Biochemist: A phenylalanine sits in a loop near the C-terminus of our target, the bacterial medium/long-chain acyl-CoA thioesterase YigI. What does it offer a minibinder?

The target sequence is MKLSLPFLEHIGAELVSLSPEEAVLMIDVRDYHLQHLGYVHGGVISSLADNTGWYAVVANLPEDRTSVTIEIKVNYLKPAERGELVAKGKVLKMGKRVAFAVVEVWQGSELVAYATGTYAVLEFRSS

The starting binder is MSFLDIVDLEDDPDVTPDERAIYRAFKRSRTLRELAEALEALGLTVEDWKAFVRRIRRAFFARQ

Here is the predicted structure of the unmutated complex.
């Protein structure tokens, strides 16, 4: 089964695994992901976290529903460096109109960011 | 986005001709009403599309 993940491909990220219990994304950080001091740009981390939360929500959506991000809040806990980042997302509440997800971003054994996301649960194509 | 937006089934060998028609109807539809109309032209219902989504989702999760 072929994946269609054009934004993830564009930023150099991969969907590692997806189940109703957890979404896992990774990114191999290259020079173009870095900010001027040589740490990973906060925008890269926020994009990774938002997408990870969104895939977690999508894995739990009813067949006739769609989702878009309402809000993502990212706490940047530790500077991240070149190398692998792993994001793990889980839905904490799957409501009728709103879902709530949390995302942890890891580099090796270090938690480098923690995010909370709020996602709209919409009718597939309301009429 | 829905679950079907994360997969590309256009050339998937495990998708039947009828299922590929359902997939293409989904891809060209902006609303559930448009999807229902496209499916009706194929002799199908929205319930057939939901069953297809469930099958694809199960197959996807079984591979994880």
């Amino acid at each position: 089964m072929k994946l269609s993940l054009p934004f993830l491909e564009h930023i150099g990220a991969e969907l590692v695994s997806l189940s109703p219990e957890e979404a896992v994304l990774m990114i191999d950080v290259r020079d173009y992901h870095l900010q001027h001091l040589g740490y990973v740009h906060g925008g890269v981390i926020s994009s990774l976290a938002d997408n990870t939360g969104w895939y977690a929500v999508v894995a739990n959506l009813p067949e006739d529903r769609t989702s878009v991000t309402i809000e993502i809040k990212v706490n940047y806990l530790k500077p991240a460096e070149r190398g692998e980042l792993v994001a793990k997302g889980k839905v904490l509440k799957m409501g009728k109109r709103v879902a709530f997800a949390v995302v942890e971003v890891w580099q090796g054994s270090e938690l480098v960011a923690y995010a909370t996301g709020t996602y709209a649960v919409l009718e597939f194509r309301s009429s | 986005m829905s679950f079907l937006d994360i997969v590309d089934l256009e050339d998937d060998p495990d998708v039947t001709p009828d299922e590929r028609a359902i997939y293409r109807a989904f891809k060209r539809s902006r609303t559930l009403r448009e999807l229902a109309e496209a499916l009706e032209a194929l002799g199908l219902t929205v319930e057939d599309w939901k069953a297809f989504v469930r099958r694809i989702r199960r197959a996807f999760f079984a591979r994880q």

Structural biologist: Its ring, Phe124, meets the binder's middle helices. Nearby, YigI's acidic Glu63 and Asp64 face basic side chains on the binder's last helix, while a hydrophobic patch around YigI's Leu18 receives phenylalanines. Every structure here, and every gain, loss or tie, is computed rather than measured.

Biochemist: Take S2G+T31S+W49F. Binder Ser2 grazes target Val58, Arg65 and Thr66, Thr31 grazes target Phe124 and Arg125, and Trp49 rests against target Glu63, Asp64 and Phe124.

Structural biologist: This candidate is predicted to boost binding and becomes the parent, the design that later replacements build on. Gly2 hydrogen-bonds through its backbone to target Thr66, while Ser31 and Phe49 make only glancing contact. The new bond may help, but no single replacement can take the credit.

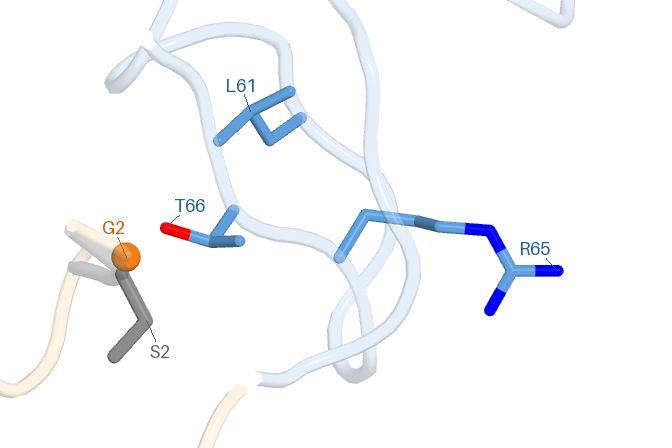
S2G near target Leu61, Arg65 and Thr66, with the old side chain gray, the new one orange and target residues blue. Only one of the repeated predictions is pictured each time, with dashes for its possible hydrogen bonds; the text counts only contacts that most of the models share.

Biochemist: What about F60H? Binder Phe60, in the last helix, lies against target Met1, Leu3 and Leu18.

Structural biologist: It is predicted to diminish binding sharply, and no reliable pose emerges. A smaller, polar ring probably suits those greasy neighbors poorly.

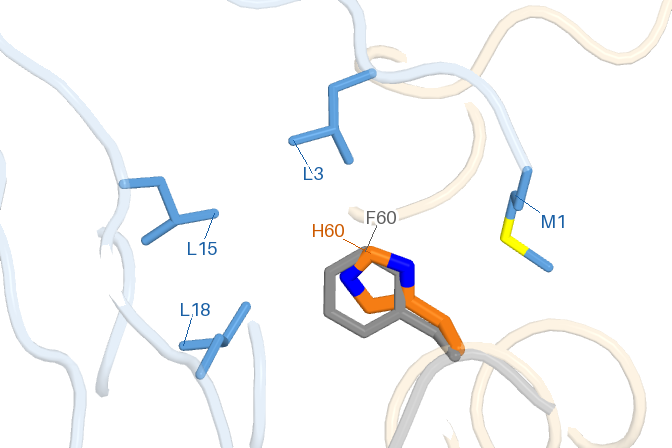
F60H overlaid on the parent's pose, with target Met1, Leu3, Leu15 and Leu18.

Biochemist: And M1L+I56L+R63N? Binder Met1 touches target Trp54 and makes backbone hydrogen bonds to Thr66 and Ser67. Binder Ile56 and Arg63 both meet the target's own Met1.

Structural biologist: By the score it is far inferior, with no dependable placement. Leucine could make the same backbone bonds, so altered side-chain shape may matter, though I cannot say at which position.

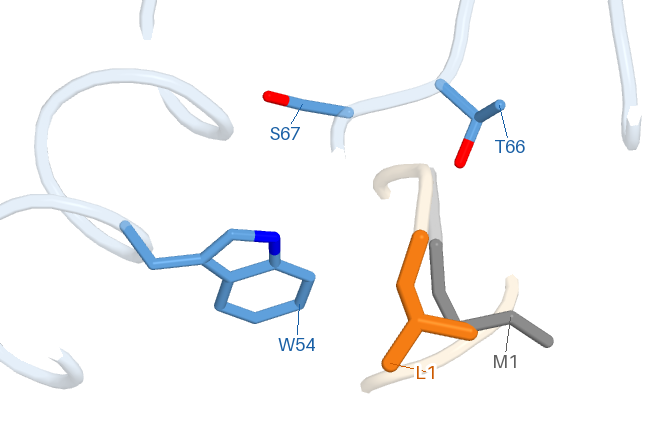
M1L with target Trp54, Thr66 and Ser67.

Biochemist: In D8N+F49H+F60A, the old binder Asp8 has a salt bridge and backbone bond to target Lys2, Phe49 skims the acidic pair, and Phe60 fills the hydrophobic patch.

Structural biologist: The candidate is predicted to diminish binding. It docks differently, and none of the new residues keeps a stable contact. Losing a charge and a hydrophobic anchor together plausibly unseats it.

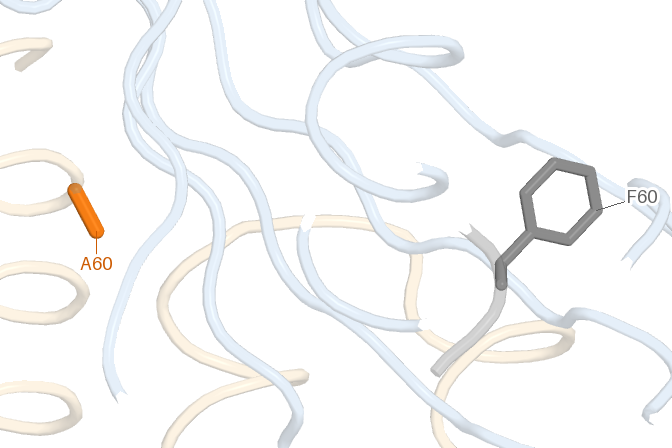
F60A, with the old binder overlaid on the new pose and no target residue close enough to draw.

Biochemist: How does F26M+K50R+V53L fare? Binder Phe26, in the second helix, contacts target Phe124, Lys50 forms a salt bridge with target Asp64, and Val53 leans on target Glu63.

Structural biologist: It is much inferior by the score and has no trustworthy pose. Arginine preserves the charge, so I suspect the other replacements, without being able to separate them.

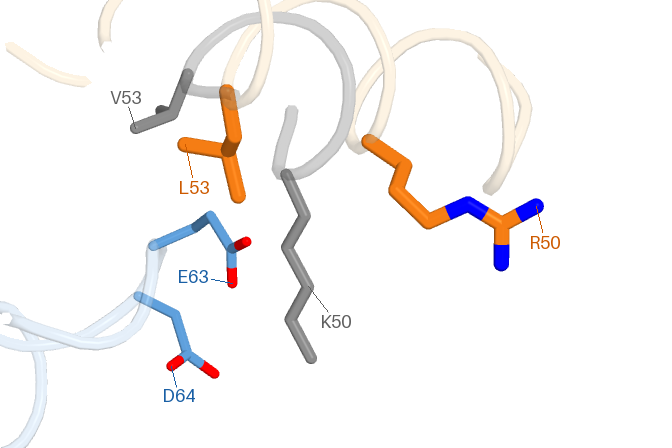
K50R and V53L overlaid on the parent's pose, with target Glu63 and Asp64.

Biochemist: Consider G2S+V7F+L35A. Binder Gly2 bonds to target Thr66, Val7 touches target Met1, and Leu35, in the third helix, touches target Phe124.

Structural biologist: These are predicted to diminish binding greatly. Ser2 rests against target Thr66, Phe7 reaches target Met1 and Leu3, and Ala35 scarcely reaches the target's ring. Binder Arg57 loses its salt bridge to target Glu63, and Phe60 loses target Leu3. Removing Leu35 may loosen the helical bundle.

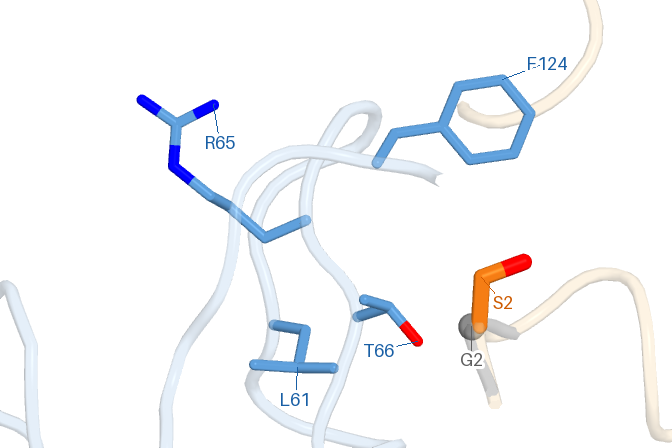
G2S with target Leu61, Arg65, Thr66 and Phe124.

Biochemist: What of R63Q alone, where the binder's arginine lies along target Met1?

Structural biologist: It ties with the parent by the score, so the parent stays. Glutamine only brushes that methionine, suggesting that neither the charge nor the close contact matters much.

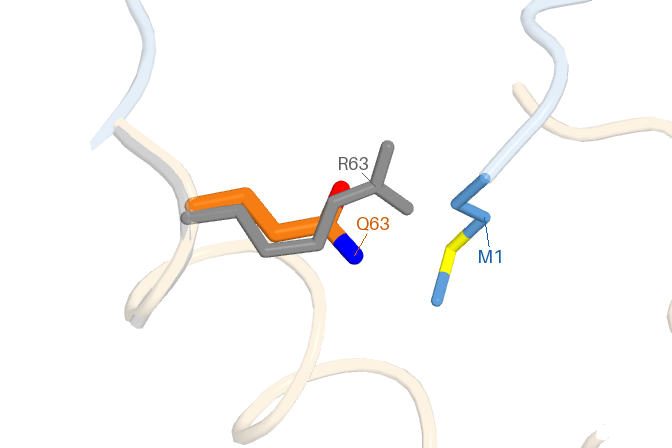
R63Q beside target Met1.

Biochemist: Then M1N+L32F+F61W. Binder Met1 sits by target Trp54, Leu32 meets target Phe124, and Phe61 nestles among target Leu18, Ser19, Pro20 and Ala59.

Structural biologist: This is predicted to diminish binding severely, leaving no credible pose. Tryptophan may be too large for that niche, or asparagine too polar at the binder's tip.

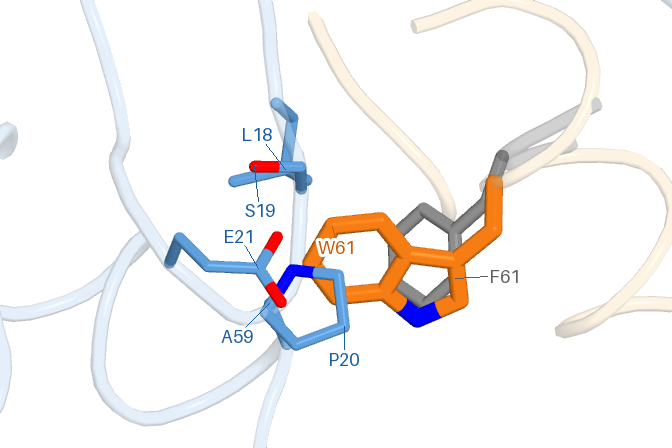
F61W overlaid on the parent's pose, with target Leu18, Ser19, Pro20, Glu21 and Ala59.

Biochemist: And I6W+R30K+R63Y? Binder Ile6, in the first helix, packs against target Trp54 and Tyr55, with a backbone bond to Ser4. Arg30 skims the target's tail, and Arg63 touches its Met1.

Structural biologist: The score makes it far inferior, and its placement is uncertain. Crowding by tryptophan beside the target's aromatic rings is my guess, since the other positions look peripheral.

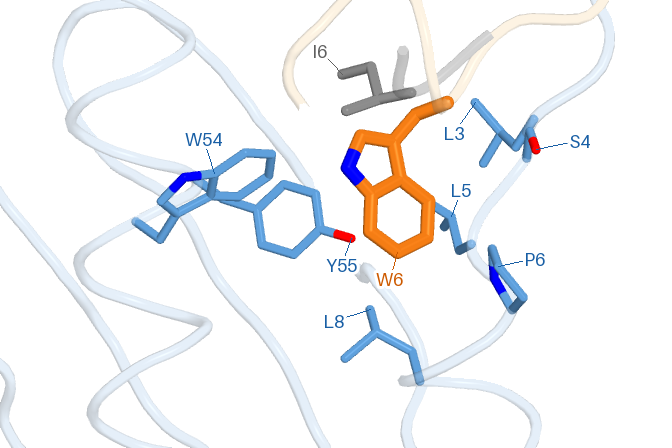
I6W overlaid on the parent's pose, with target residues including Leu5, Trp54 and Tyr55.

Biochemist: What does K50R do by itself? The binder's lysine touches target Glu63 and pairs with Asp64.

Structural biologist: Predicted binding is essentially unchanged. Arginine keeps the salt bridge, so either positive side chain seems to serve. Binder Phe49 gains target Phe124, while Met1 and Gly2 lose their bonds to target Thr66, which therefore look dispensable.

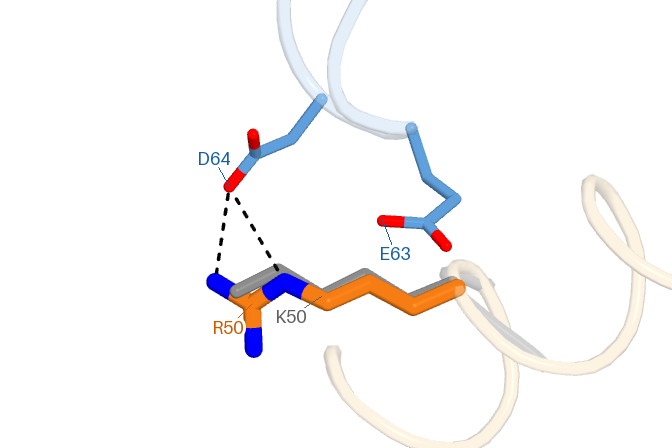
K50R with target Glu63 and Asp64.

Biochemist: Now V7F+L32P+K50R, where binder Val7, Leu32 and Lys50 meet target Met1, Phe124 and the acidic pair, respectively.

Structural biologist: It is level with the parent by the score. Phe7 adds target Leu3, Pro32 still meets target Phe124, and Arg50 keeps its salt bridge, although the bonds to target Thr66 vanish again. Phenylalanine is tolerated here, which points toward G2S or L35A in the earlier loss involving V7F.

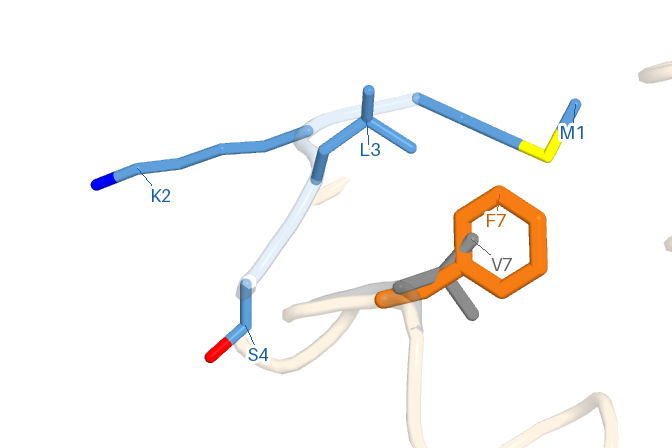
V7F with target Met1, Lys2, Leu3 and Ser4.

Biochemist: How about F49L+F61Y+Q64R? Binder Phe49 grazes the acidic pair, Phe61 occupies its niche by target Pro20, and Gln64 skims the target strand from Val16 to Leu18.

Structural biologist: They are predicted to diminish binding drastically, and no convincing pose remains. The added hydroxyl at binder position 61 may not fit, though that replacement is not isolated.

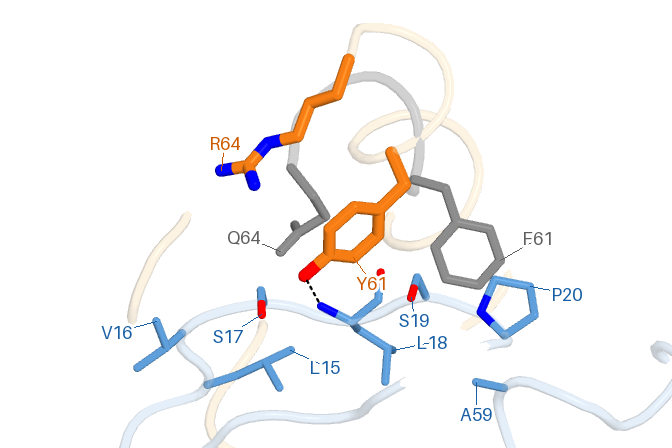
F61Y and Q64R with target Leu15 through Pro20 and Ala59.

Biochemist: What happens with L32A, given that this binder leucine lies against target Phe124?

Structural biologist: The score is about the same. Alanine makes faint contact with target Glu123 and Phe124, and binder Ser29 gains a backbone bond to target Arg125. Leucine's bulk appears unnecessary, or the new bond offsets its loss.

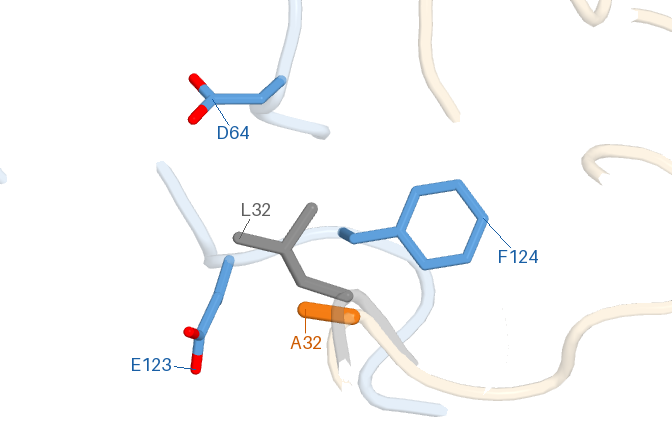
L32A with target Asp64, Glu123 and Phe124.

Biochemist: And I56M? That isoleucine, in the binder's last helix, contacts target Met1.

Structural biologist: It is inferior by the score. Methionine keeps the contact and Ser29 again bonds to target Arg125, but binder Phe3 loses target Val58 and Gly2 loses target Thr66. Isoleucine's particular shape may support the binder's fold, which would also fit the loss involving I56L.

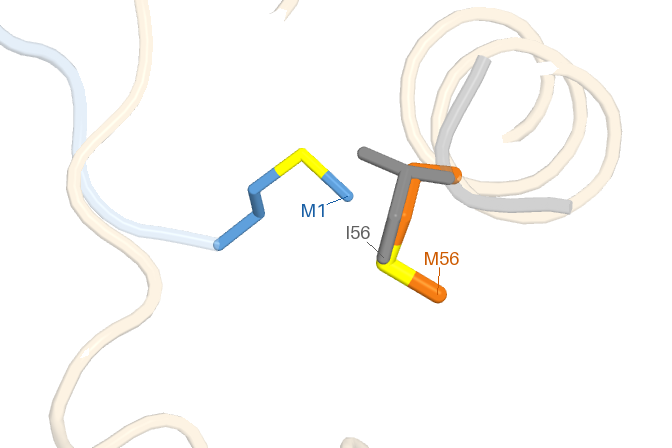
I56M beside target Met1.

Biochemist: Take F49D+K50H+V53H. All three old binder residues face target Glu63 or Asp64, with Lys50 supplying a salt bridge.

Structural biologist: The combination is predicted to diminish binding markedly. The binder adopts another pose, with none of the three in lasting contact. Removing a positive charge and adding a negative one probably makes the acidic loop inhospitable.

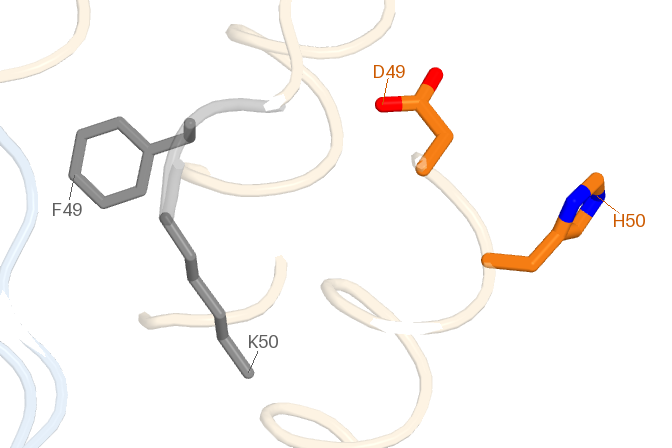
K50H and F49D, with the old binder overlaid on the new pose and no target residue close enough to draw.

Biochemist: In G2M+I6L+F49Y, the parent's Gly2 bonds to target Thr66, its Ile6 meets target Trp54 and Tyr55, and its Phe49 skims the acidic pair.

Structural biologist: No real change in binding is predicted. Binder Met2 spreads over target Asp64 to Thr66, Phe124 and Arg125. Leu6 meets target Tyr55 and Val58, and Tyr49 bonds to the backbone of target Glu63. Binder Leu9 loses target Met1, but the contacts do not really explain why the additions bring nothing.

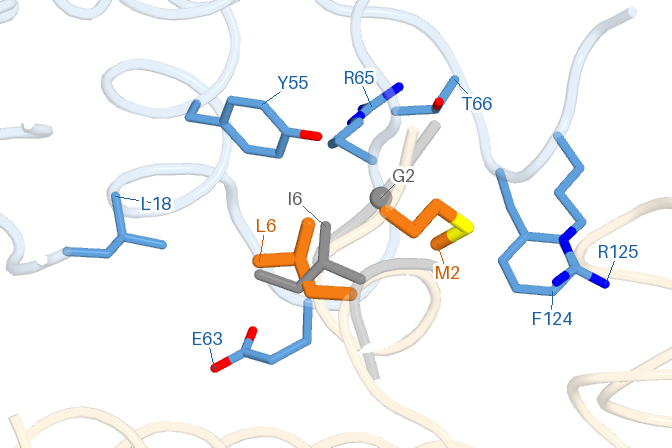
I6L and G2M with target residues including Tyr55, Arg65, Thr66 and Phe124.

Biochemist: What about F3Q? Binder Phe3, in the first helix, sits against target Val58.

Structural biologist: It is greatly inferior by the score and cannot be placed reliably. Polar glutamine probably fails to replace the ring's hydrophobic packing, against the target or within the binder.

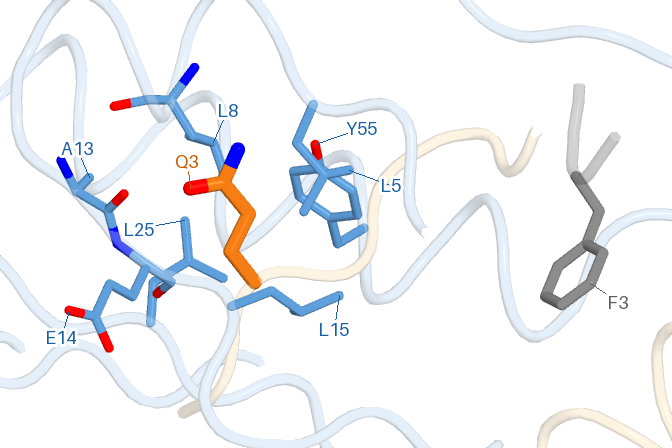
F3Q overlaid on the parent's pose, with target residues including Leu5, Leu15 and Tyr55.

Biochemist: And F26T, replacing the binder ring that lies against target Phe124?

Structural biologist: That is predicted to boost binding greatly, and it becomes the parent. Threonine only grazes target Phe124 and Arg125. Binder Met1 leaves target Trp54, gives up its bonds to Thr66 and Ser67, and instead packs against Phe124 and bonds to the Glu63 backbone. Gly2 gains a backbone bond to target Arg65. The smaller side chain may make room for this rearrangement. Losing the ring therefore cannot alone explain the setback involving F26M.

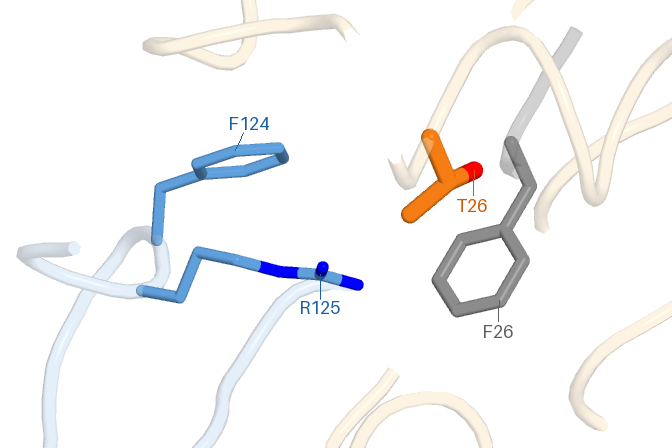
F26T with target Phe124 and Arg125.

Biochemist: What does F60Y do? Binder Phe60 now sits among target Leu3, Leu5, Leu15 and Leu18.

Structural biologist: It is predicted to diminish binding steeply, with no reliable pose. Those leucine side chains offer a hydroxyl no partner, so burying it is probably costly.

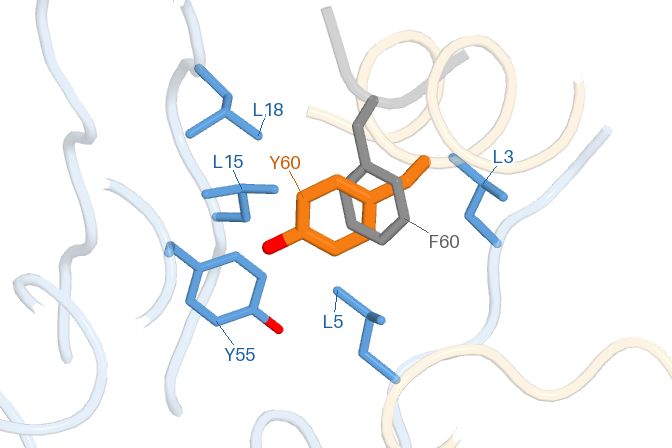
F60Y overlaid on the parent's pose, with target Leu3, Leu5, Leu15, Leu18 and Tyr55.

Biochemist: Which design comes out best overall?

Structural biologist: The one carrying S2G+F26T+T31S+W49F, which is far superior to the start by the score and has a confidently predicted interface.

Its sequence is MGFLDIVDLEDDPDVTPDERAIYRATKRSRSLRELAEALEALGLTVEDFKAFVRRIRRAFFARQ

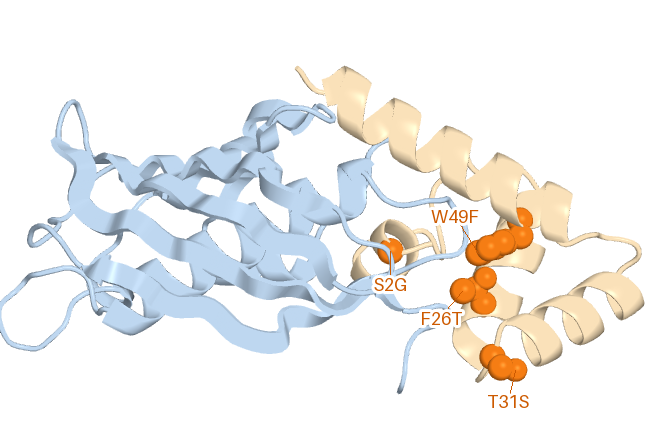
The final complex, with the target pale blue, the binder pale orange and side chains that differ from the start as orange spheres.

Biochemist: So what does YigI want from a binder?

Structural biologist: The predictions favor phenylalanine at binder position 60, among the target's leucines, and at position 3, now against target Leu18, Tyr55, Val58 and Ala59. They favor keeping Ile56 and, on less direct evidence, Phe61 by target Pro20 and a medium aliphatic residue at position 6.

The target's acidic loop suits positive partners: lysine or arginine at binder position 50 for Asp64, and Arg54 for Glu63. A small threonine at binder position 26 is favored, apparently letting the binder's N-terminus settle against target Arg65 and Phe124. Binder positions 32 and 63 tolerate some change.

The predictions argue against polar groups at binder positions 3 and 60, even tyrosine's hydroxyl. More tentatively, they disfavor larger rings at binder positions 6 and 61, and negative charge facing the acidic loop.